# Shaping a nanobody against a phosphodiesterase delta subunit domain

A surface that mixes greasy side chains with charged ones poses a chemical problem. A binder gains by covering the nonpolar parts, but any carboxylate or backbone group it strips of water needs a new hydrogen-bonding partner. Our site, on a eukaryotic GMP phosphodiesterase delta subunit domain-containing protein, has this mixed character, and the binder is a 121-residue nanobody. Every structure and every change in binding described here comes from computer prediction, with no laboratory measurement.

Target sequence: MNLRDADTGKIFWQKMEDFSAADREHEARVPKKLLKCRAVSREIEFWSEDALDDFRLEQRVHFNGTVIEEWHFKFGFVIPDSTNTWQNTIEAAPEAQMMPASALSGNVVIETLFYDGDRLLGTSRVRVFYV

Starting nanobody: QVQLQESGGGLVQAGGSLRLSCAASGRIDRFPFMGWYRQAPGKERELVATIFSSGNTLYADSVRGRFTIARDNAKNTVYLQMNSLNPEDTAVYYCNALPGVQRSGGLYVYWGQGTQVTVSS

This is the structural model for those sequences.
């Protein structure tokens, strides 16, 4: 997975780990300058042995255990035994309405639920540190 | 839009206490969180305390055990009780709030105008 500035295309963070296989909380150390971007482009790579008819994500951002953001992303049909890339753009709030990085760092957990239609395929939890 | 108004700041001697109030224009029982931040001259704004819709709280290490955040849903007000104050607590104190779970764009928090707290030695 990588994160980049949607305006410039500069990659801020990249990691090639399998976030979907762990039953443990992962950690991500991302540059705090990401919080100042107008928009961030996220690219993920995924593979499925079986066809998926309606591959989608639900993401919940937790601040100290409380959900503060919810996101829904729809990919659609996945060809069996294929490697796919998926790019999504996430727009930020105006800078004047942003939280300080020091308040968020270590207190934000991103929960991702992977679905095929209504069937839960797996979950991922990533604790974010802004460095 | 949510409007936040801080009050209760002032001058106090070291070892003293103050209670800050933050009145909100919306129903705070529906807010995912409200909190207090502070900014001393030449420093970045830092977390002091947060209260979540669950009732859970988060404190900065520097204030743990001395400060208490609480809310009164009937008055749409969040309080910061500050005890055992020292000169290092001198800052402008800001209230903030998230009025609802965000589903588009980034995190949209609202800030008050701030109230000055000065702790003399």
């Amino acid at each position: 997975m990588n994160l980049r500035d949607a305006d410039t295309g500069k990659i801020f963070w990249q990691k090639m780990e399998d976030f979907s296989a762990a039953d443990r909380e992962h950690e991500a150390r991302v540059p705090k300058k990401l919080l100042k971007c107008r928009a961030v482009s996220r690219e993920i790579e995924f593979w499925s042995e079986d066809a998926l008819d309606d591959f989608r994500l639900e993401q919940r951002v937790h601040f100290n255990g409380t959900v503060i953001e919810e996101w829904h992303f729809k990919f659609g049909f996945v060809i069996p035994d294929s490697t796919n890339t998926w790019q999504n753009t996430i727009e930020a709030a105006p800078e004047a309405q942003m939280m300080p990085a020091s308040a968020l760092s270590g207190n934000v957990v991103i929960e991702t639920l992977f679905y095929d239609g209504d069937r839960l395929l797996g979950t991922s939890r990533v604790r974010v540190f802004y460095v | 839009q949510v409007q936040l108004q801080e009050s209760g700041g002032g001058l106090v001697q070291a070892g003293g206490s103050l209670r800050l109030s933050c009145a909100a224009s919306g129903r705070i029982d529906r807010f995912p969180f409200m909190g207090w931040y502070r900014q001393a001259p030449g420093k970045e704004r830092e977390l002091v305390a947060t209260i979540f819709s669950s009732g859970n709280t988060l404190y900065a290490d520097s204030v743990r055990g001395r400060f208490t955040i609480a809310r009164d849903n009937a008055k749409n007000t969040v309080y910061l009780q500050m005890n055992s104050l020292n000169p290092e607590d001198t800052a402008v104190y800001y209230c903030n709030a998230l009025p609802g779970v965000q589903r588009s764009g980034g995190l949209y928090v609202y800030w008050g105008q701030g109230t000055q707290v000065t702790v003399s030695s």

Residues are numbered sequentially along each chain, without an antibody numbering scheme. At the start, the binder's Phe33 (CDR1), Phe52 and Leu58 (both CDR2) gather around target Phe63. CDR3 runs along the target strand containing Ile68, Glu69 and Glu70, then passes the loop from Ala92 to Pro100. Framework residues Tyr37, Leu47 and Trp111 cover the target's Met99, Pro100 and Ala103.

Each candidate adds mutations to the baseline, meaning the best design so far, and is compared with it.

## 1. F52H and Y108W

Here F52H and Y108W together sharply lower predicted binding. In the baseline, binder Phe52 lies against target Phe63, Asn64 and Thr66, while CDR3's Tyr108 rests on target Ala93 and Pro94. Histidine is more polar and tryptophan bulkier than the rings they replace, but the candidate yields no reliable complex to show which change matters.

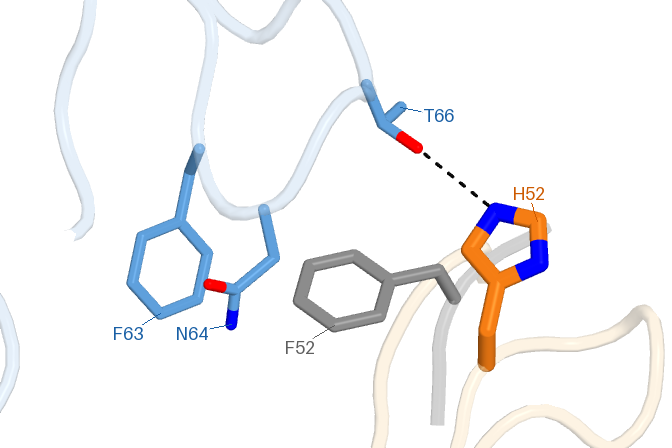
F52H beside target Phe63, Asn64 and Thr66, with the old side chain in gray, the new one in orange and target residues in blue. Here and below, any dashes link polar atoms that lie close in one sampled model; some don't hold up in repeat predictions, and the text doesn't count them.

## 2. F52Q and V109Q

Against the baseline, F52Q with V109Q greatly reduces predicted affinity. Binder Phe52 loses its ring, and Val109, a CDR3 residue touching target Met99, also becomes an amide. Putting polar groups against nonpolar partners is plausibly costly, though without a trustworthy pose this remains an inference about the pair.

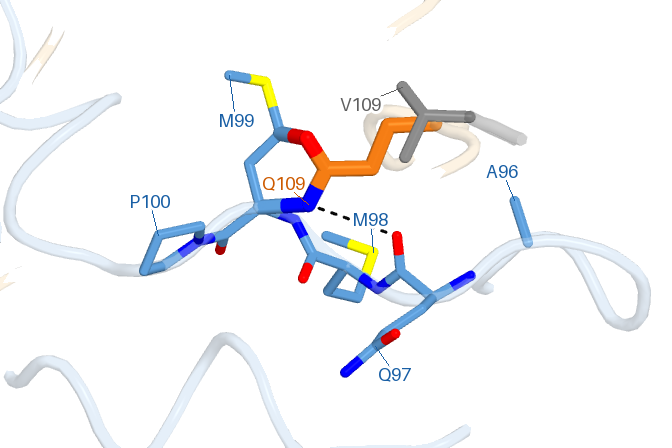
V109Q near the target stretch from Ala96 to Pro100, including Met99.

## 3. F33V and L107I

With F33V and L107I in place, the modelled engagement is far worse than the baseline's. Binder Phe33 spans target Phe63, Ile68 and Met99, and CDR3's Leu107 touches target Ile68 and Glu69. Both replacements stay hydrophobic but branch close to the backbone, and valine has much less reach. No dependable pose emerges to separate their effects.

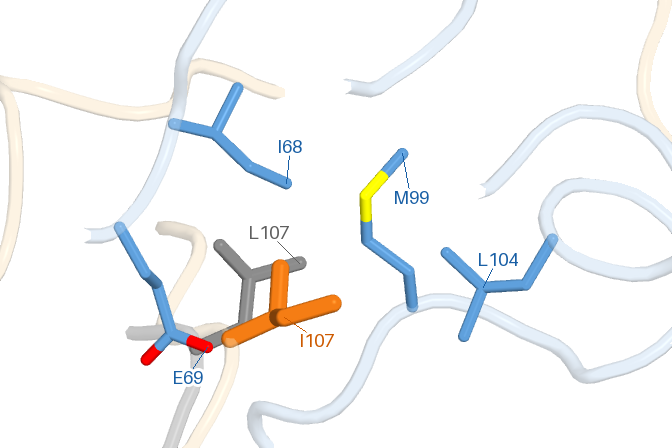
L107I with target Ile68, Glu69, Met99 and Leu104.

## 4. V101L

Carrying V101L, the nanobody is predicted to be a weaker binder than the baseline. Its CDR3 residue Val101 sits against target Val67, Glu69 and Glu70, and leucine keeps these neighbors and adds Ile68. Elsewhere, binder Leu107 gains target Leu104, but binder Leu58 loses target Phe63. The longer side chain may shift the whole nanobody slightly, so more local contact need not mean a better fit.

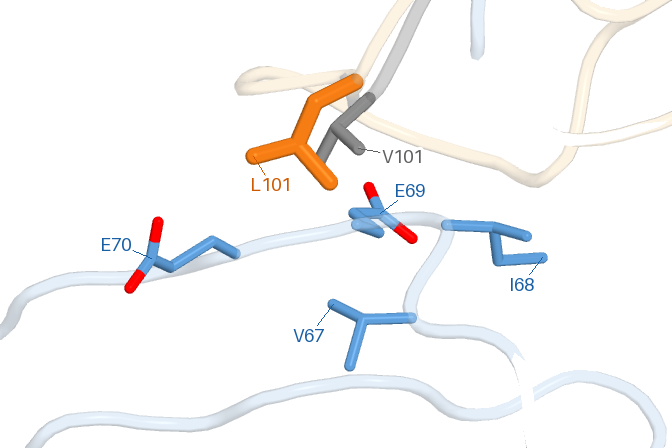
V101L along target Val67, Ile68, Glu69 and Glu70.

## 5. F33Y

The predicted affinity conferred by F33Y trails that of the baseline. Tyrosine keeps the phenylalanine's contacts with target Phe63 and Met99 but loses Ile68. Binder Tyr37 also leaves target Met99, and binder Tyr108 leaves target Pro94. The added hydroxyl probably sits poorly in this nonpolar cluster.

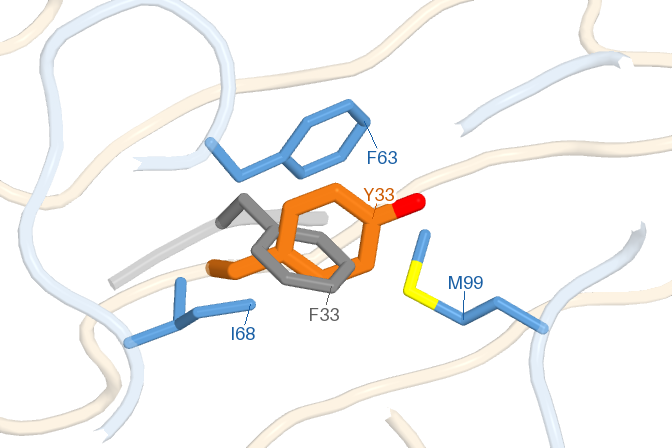
F33Y among target Phe63, Ile68 and Met99.

## 6. V101H, G105Y and G106V

In simulations, the variant with V101H, G105Y and G106V is predicted to bind far less favorably than the baseline. Before mutation, binder Val101 lies on the target strand, Gly105 only grazes the surface, and Gly106 makes a backbone hydrogen bond with target Glu91. Enlarging three CDR3 residues at once may crowd the loop, but no credible complex is available to confirm it.

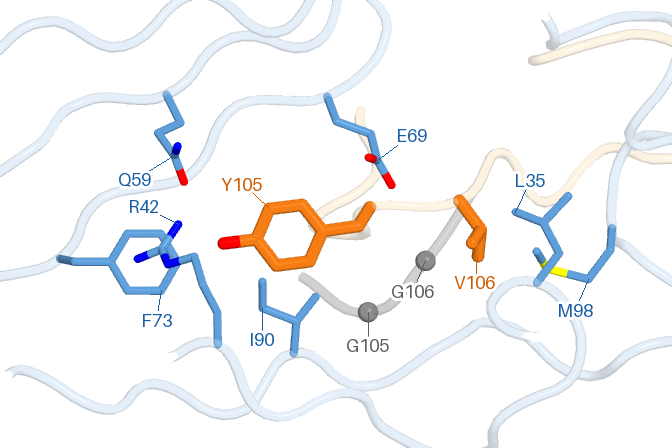
G105Y and G106V laid onto the baseline's pose, with target residues including Leu35, Glu69, Ile90 and Met98.

## 7. R103K and S104G

Here R103K and S104G raise predicted binding. The salt bridge from binder Arg103 to target Glu70 disappears, as lysine only brushes that residue. Binder Ser104 has little contact, whereas Gly104 forms a backbone-to-backbone hydrogen bond with the same glutamate. Binder Leu107 loses its backbone bond to target Glu69.

Glycine's flexibility may help the loop meet the strand, although the two mutations are not tested separately. Both are carried forward into the new baseline.

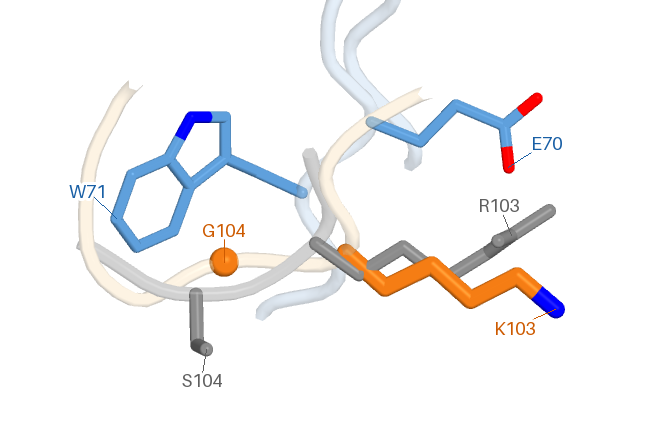
R103K and S104G beside target Glu70 and Trp71.

## 8. G105V

Relative to this baseline, G105V lowers predicted affinity. Like the glycine, binder Val105 makes only glancing contact with target Trp71 and Glu91. Backbone hydrogen bonds appear from binder Leu107 to target Glu69 and from binder Val109 to target Gln97, so the contacts do not explain the loss. Valine may restrict this loop without finding a surface to cover.

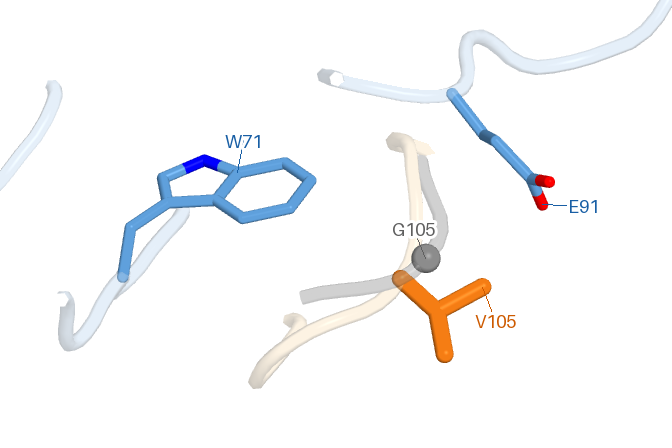
G105V near target Trp71 and Glu91.

## 9. P32A and G104N

With P32A and G104N in place, the target is predicted to be engaged about as well as before. Position 32 in CDR1 stays at the fringe, near target Thr66. Binder Asn104 keeps the backbone bond with target Glu70 and adds a hydrogen bond to the backbone of target His72, while binder Leu107 gains contact with target Glu69. The new bond may merely replace one to water. The baseline stands.

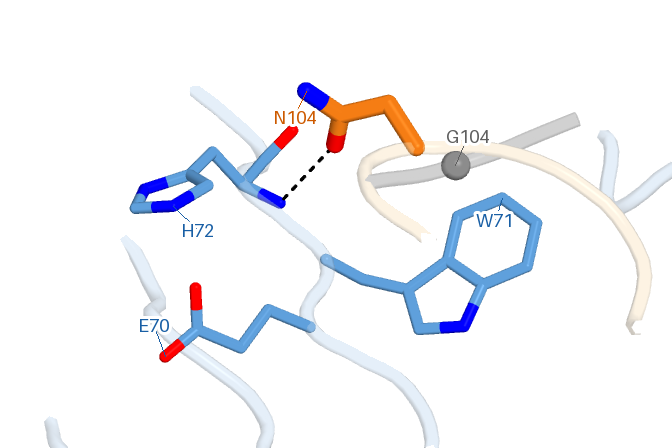
G104N next to target Glu70, Trp71 and His72.

## 10. P32D, T57S and V109L

Carrying P32D, T57S and V109L, the nanobody is expected to bind much more weakly than the baseline. Binder Pro32 and CDR2's Thr57 hardly reach the target, while Val109 rests on target Met99. A new negative charge near an acidic strand, or extra bulk against the methionine, could be responsible, but the complex is too uncertain to say.

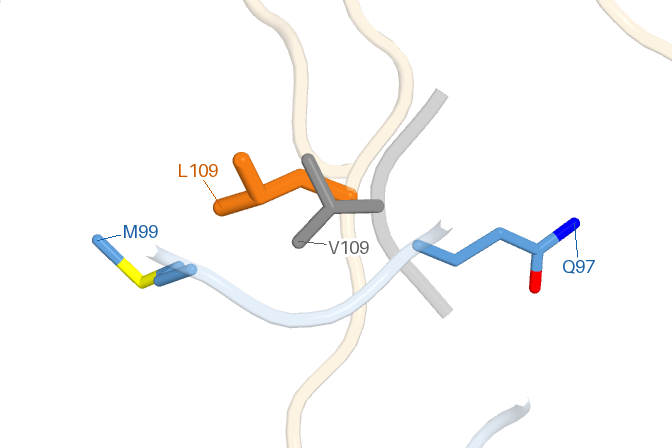
V109L beside target Gln97 and Met99.

## 11. Q102R, G106T and L107F

The predicted affinity conferred by Q102R, G106T and L107F exceeds that of the baseline. Binder Leu107 touches only target Ile68, but Phe107 settles among the target's Leu35, Ile68, Met98, Met99, Leu104, Val108 and Tyr130. Its backbone also hydrogen-bonds to target Glu69 and Met99.

Binder Thr106 keeps the glycine's backbone bond with target Glu91, adds one with Ala93, hydrogen-bonds to Glu69 and touches Ile90 and Ala92. Binder Arg102 preserves the glutamine's backbone pairing with target Ile68 and Glu70. Binder Val109 gains a backbone bond with target Gln97, while Gly104 loses its bond with target Glu70.

Filling a hydrophobic pocket with a ring is an attractive explanation, but the gain belongs to all three mutations together. They enter the baseline.

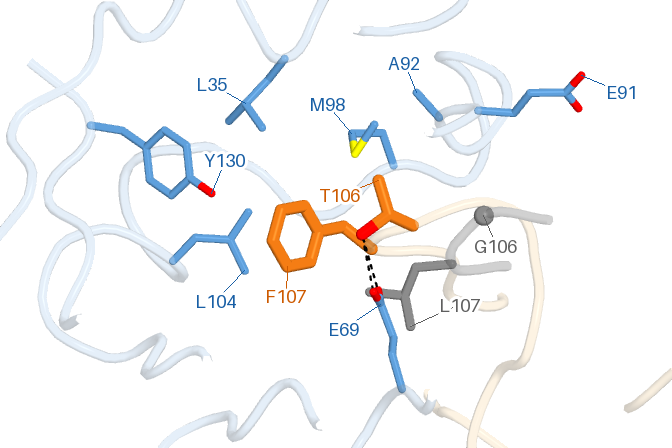
L107F and G106T with target Leu35, Glu69, Glu91, Ala92, Met98, Leu104 and Tyr130.

## 12. G105V

In simulations, the G105V variant is predicted to bind more favorably than this baseline. Where the glycine merely skims the target's Ala92 and Ala93, valine presses against both. Binder Thr106 gains target Trp71, giving up its bond to Glu69 and its packing against Ile90 and Ala92.

The same mutation is unfavorable in candidate 8. The remodelled CDR3 apparently brings position 105 within reach of the alanines, showing how a mutation's value can depend on its neighbors. Val105 is carried forward.

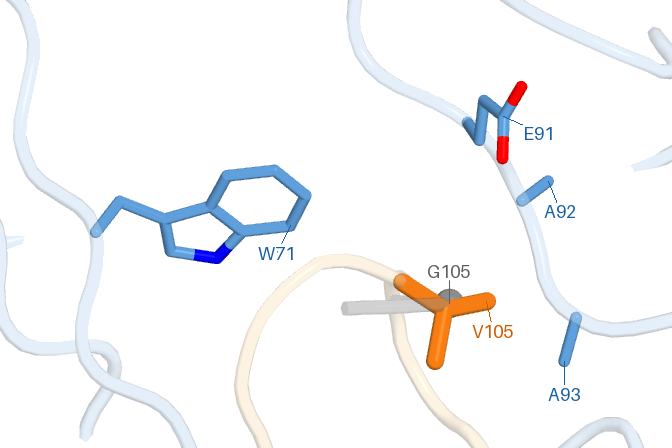
G105V with target Trp71, Glu91, Ala92 and Ala93.

## 13. Y108P

Here Y108P causes a large drop in predicted binding. Binder Tyr108 covers target Ala93, Pro94 and Gln97, a loop that proline scarcely reaches. Although binder Phe107 gains target Val61, binder Leu47, Leu58 and Val105 each lose a contact. Removing the aromatic face and constraining the backbone probably both contribute.

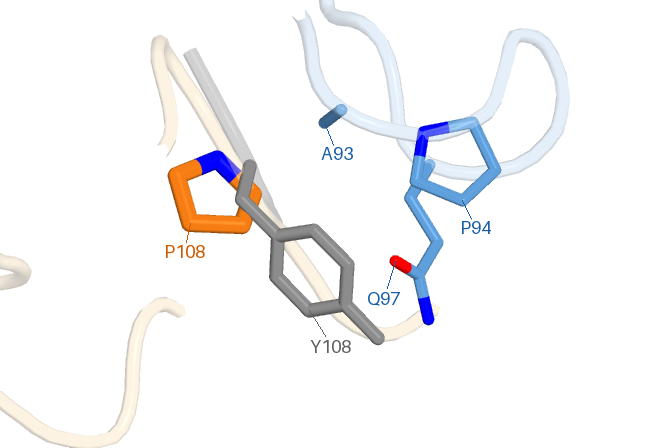
Y108P against target Ala93, Pro94 and Gln97.

## 14. Y108F

Compared with the baseline, Y108F leaves predicted affinity about level. Phenylalanine retains target Ala93 and Gln97, though it loses Pro94. Read alongside the proline result, this suggests that the aromatic ring matters more than its hydroxyl. The baseline keeps Tyr108.

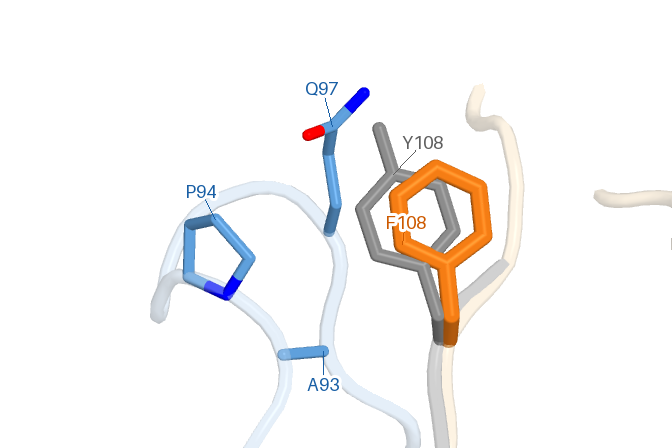
Y108F against target Ala93, Pro94 and Gln97.

## 15. F107I

With F107I in place, predicted engagement falls far below the baseline's. Isoleucine still touches target Ile68 and Leu104, and contacts Glu69 and Met99, but it loses Leu35, Met98, Val108, Tyr130 and the backbone bond with Met99. Binder Val105 and Leu47 also lose their alanine partners. This single mutation shows that Phe107 matters in the model, probably because a short, branched side chain cannot fill the pocket.

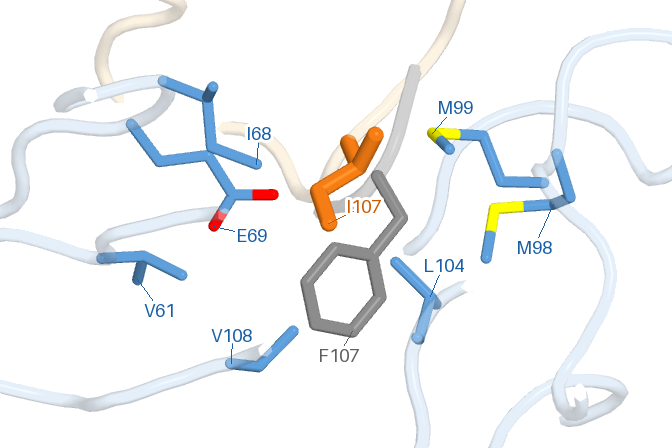
F107I among target residues including Ile68, Met98, Met99, Leu104 and Val108.

## 16. P32L

Carrying P32L, the nanobody is predicted to bind much as the baseline does. Binder Pro32 just grazes target Thr66 and Val67, and leucine makes firmer contact with Thr66. That rim position probably buries too little nonpolar surface to matter, and the proline stays.

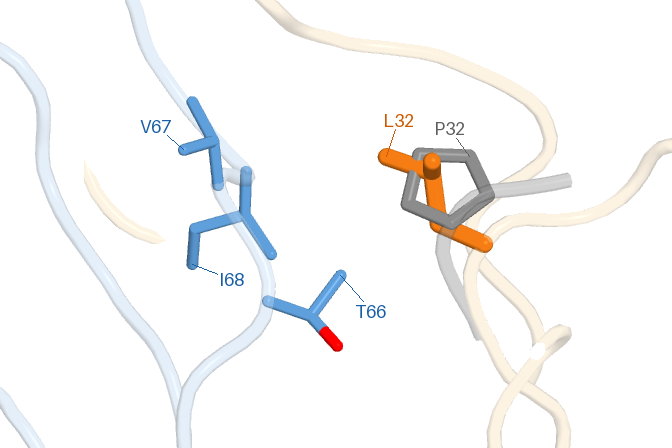
P32L near target Thr66, Val67 and Ile68.

## 17. L58Y

The predicted affinity conferred by L58Y falls short of the baseline's. Binder Leu58 sits against target Phe63 and Asn64, whereas tyrosine loses Phe63 and only brushes Asn64. The larger, rigid ring seems unable to occupy the space that suits leucine.

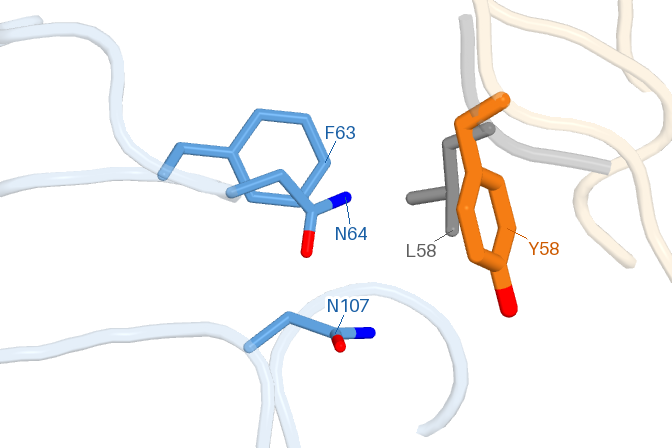
L58Y near target Phe63, Asn64 and Asn107.

## 18. F33M

In simulations, the F33M variant is predicted to bind about as favorably as the baseline. Methionine retains the phenylalanine's partners, target Phe63, Ile68 and Met99. Since tyrosine fares worse here, nonpolar character and adequate reach appear more important than aromaticity. Phe33 is retained.

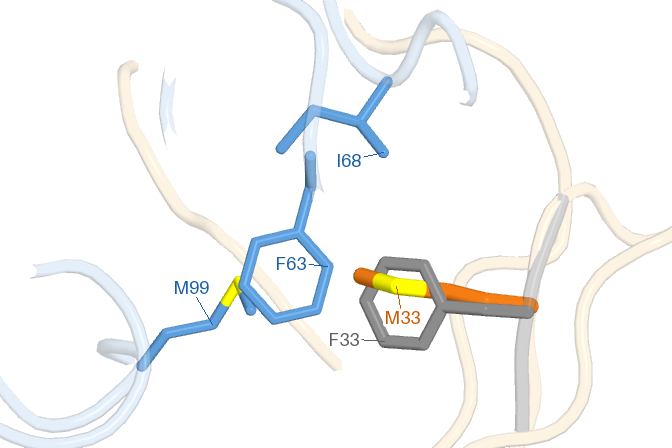
F33M among target Phe63, Ile68 and Met99.

## What this target wants

The best design is candidate 12, which carries Q102R, R103K, S104G, G105V, G106T and L107F, all in CDR3. It is predicted to bind far better than the starting nanobody, and its interface is modelled with confidence.

Final nanobody: QVQLQESGGGLVQAGGSLRLSCAASGRIDRFPFMGWYRQAPGKERELVATIFSSGNTLYADSVRGRFTIARDNAKNTVYLQMNSLNPEDTAVYYCNALPGVRKGVTFYVYWGQGTQVTVSS

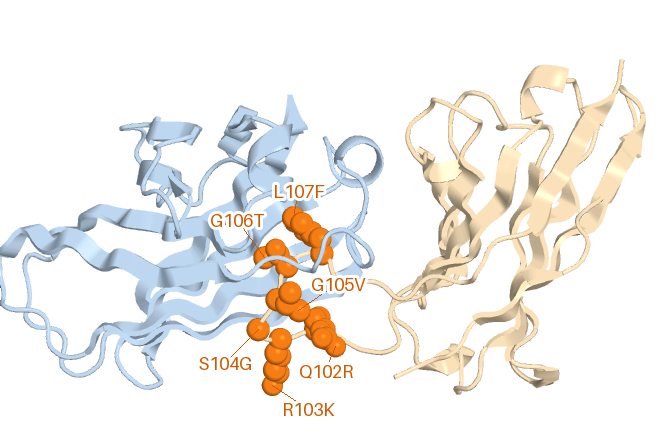
The final complex, with the target in pale blue, the binder in pale orange and side chains that differ from the start as orange spheres.

The predictions favor a CDR3 that pairs with the target's backbone while filling its hydrophobic pocket. Binder positions 102, 106, 107 and 109 supply the backbone hydrogen bonds, and the original salt bridge to target Glu70 appears dispensable. Phenylalanine at binder position 107 anchors the pocket lined by the target's Leu35, Ile68, Met98, Leu104, Val108 and Tyr130. Beside it, binder position 108 suits tyrosine or phenylalanine, and valine at 105 helps once the loop can reach the target's alanines.

Around target Phe63, the predictions favor phenylalanine or methionine at binder position 33 and leucine at 58. Binder Phe52 and Val109 are sensible to keep, although they were changed only in combinations, as are the untested framework contacts of Tyr37, Leu47 and Trp111. In the binder, avoid isoleucine at 107, proline at 108, tyrosine at 33 or 58, and extra bulk at 101.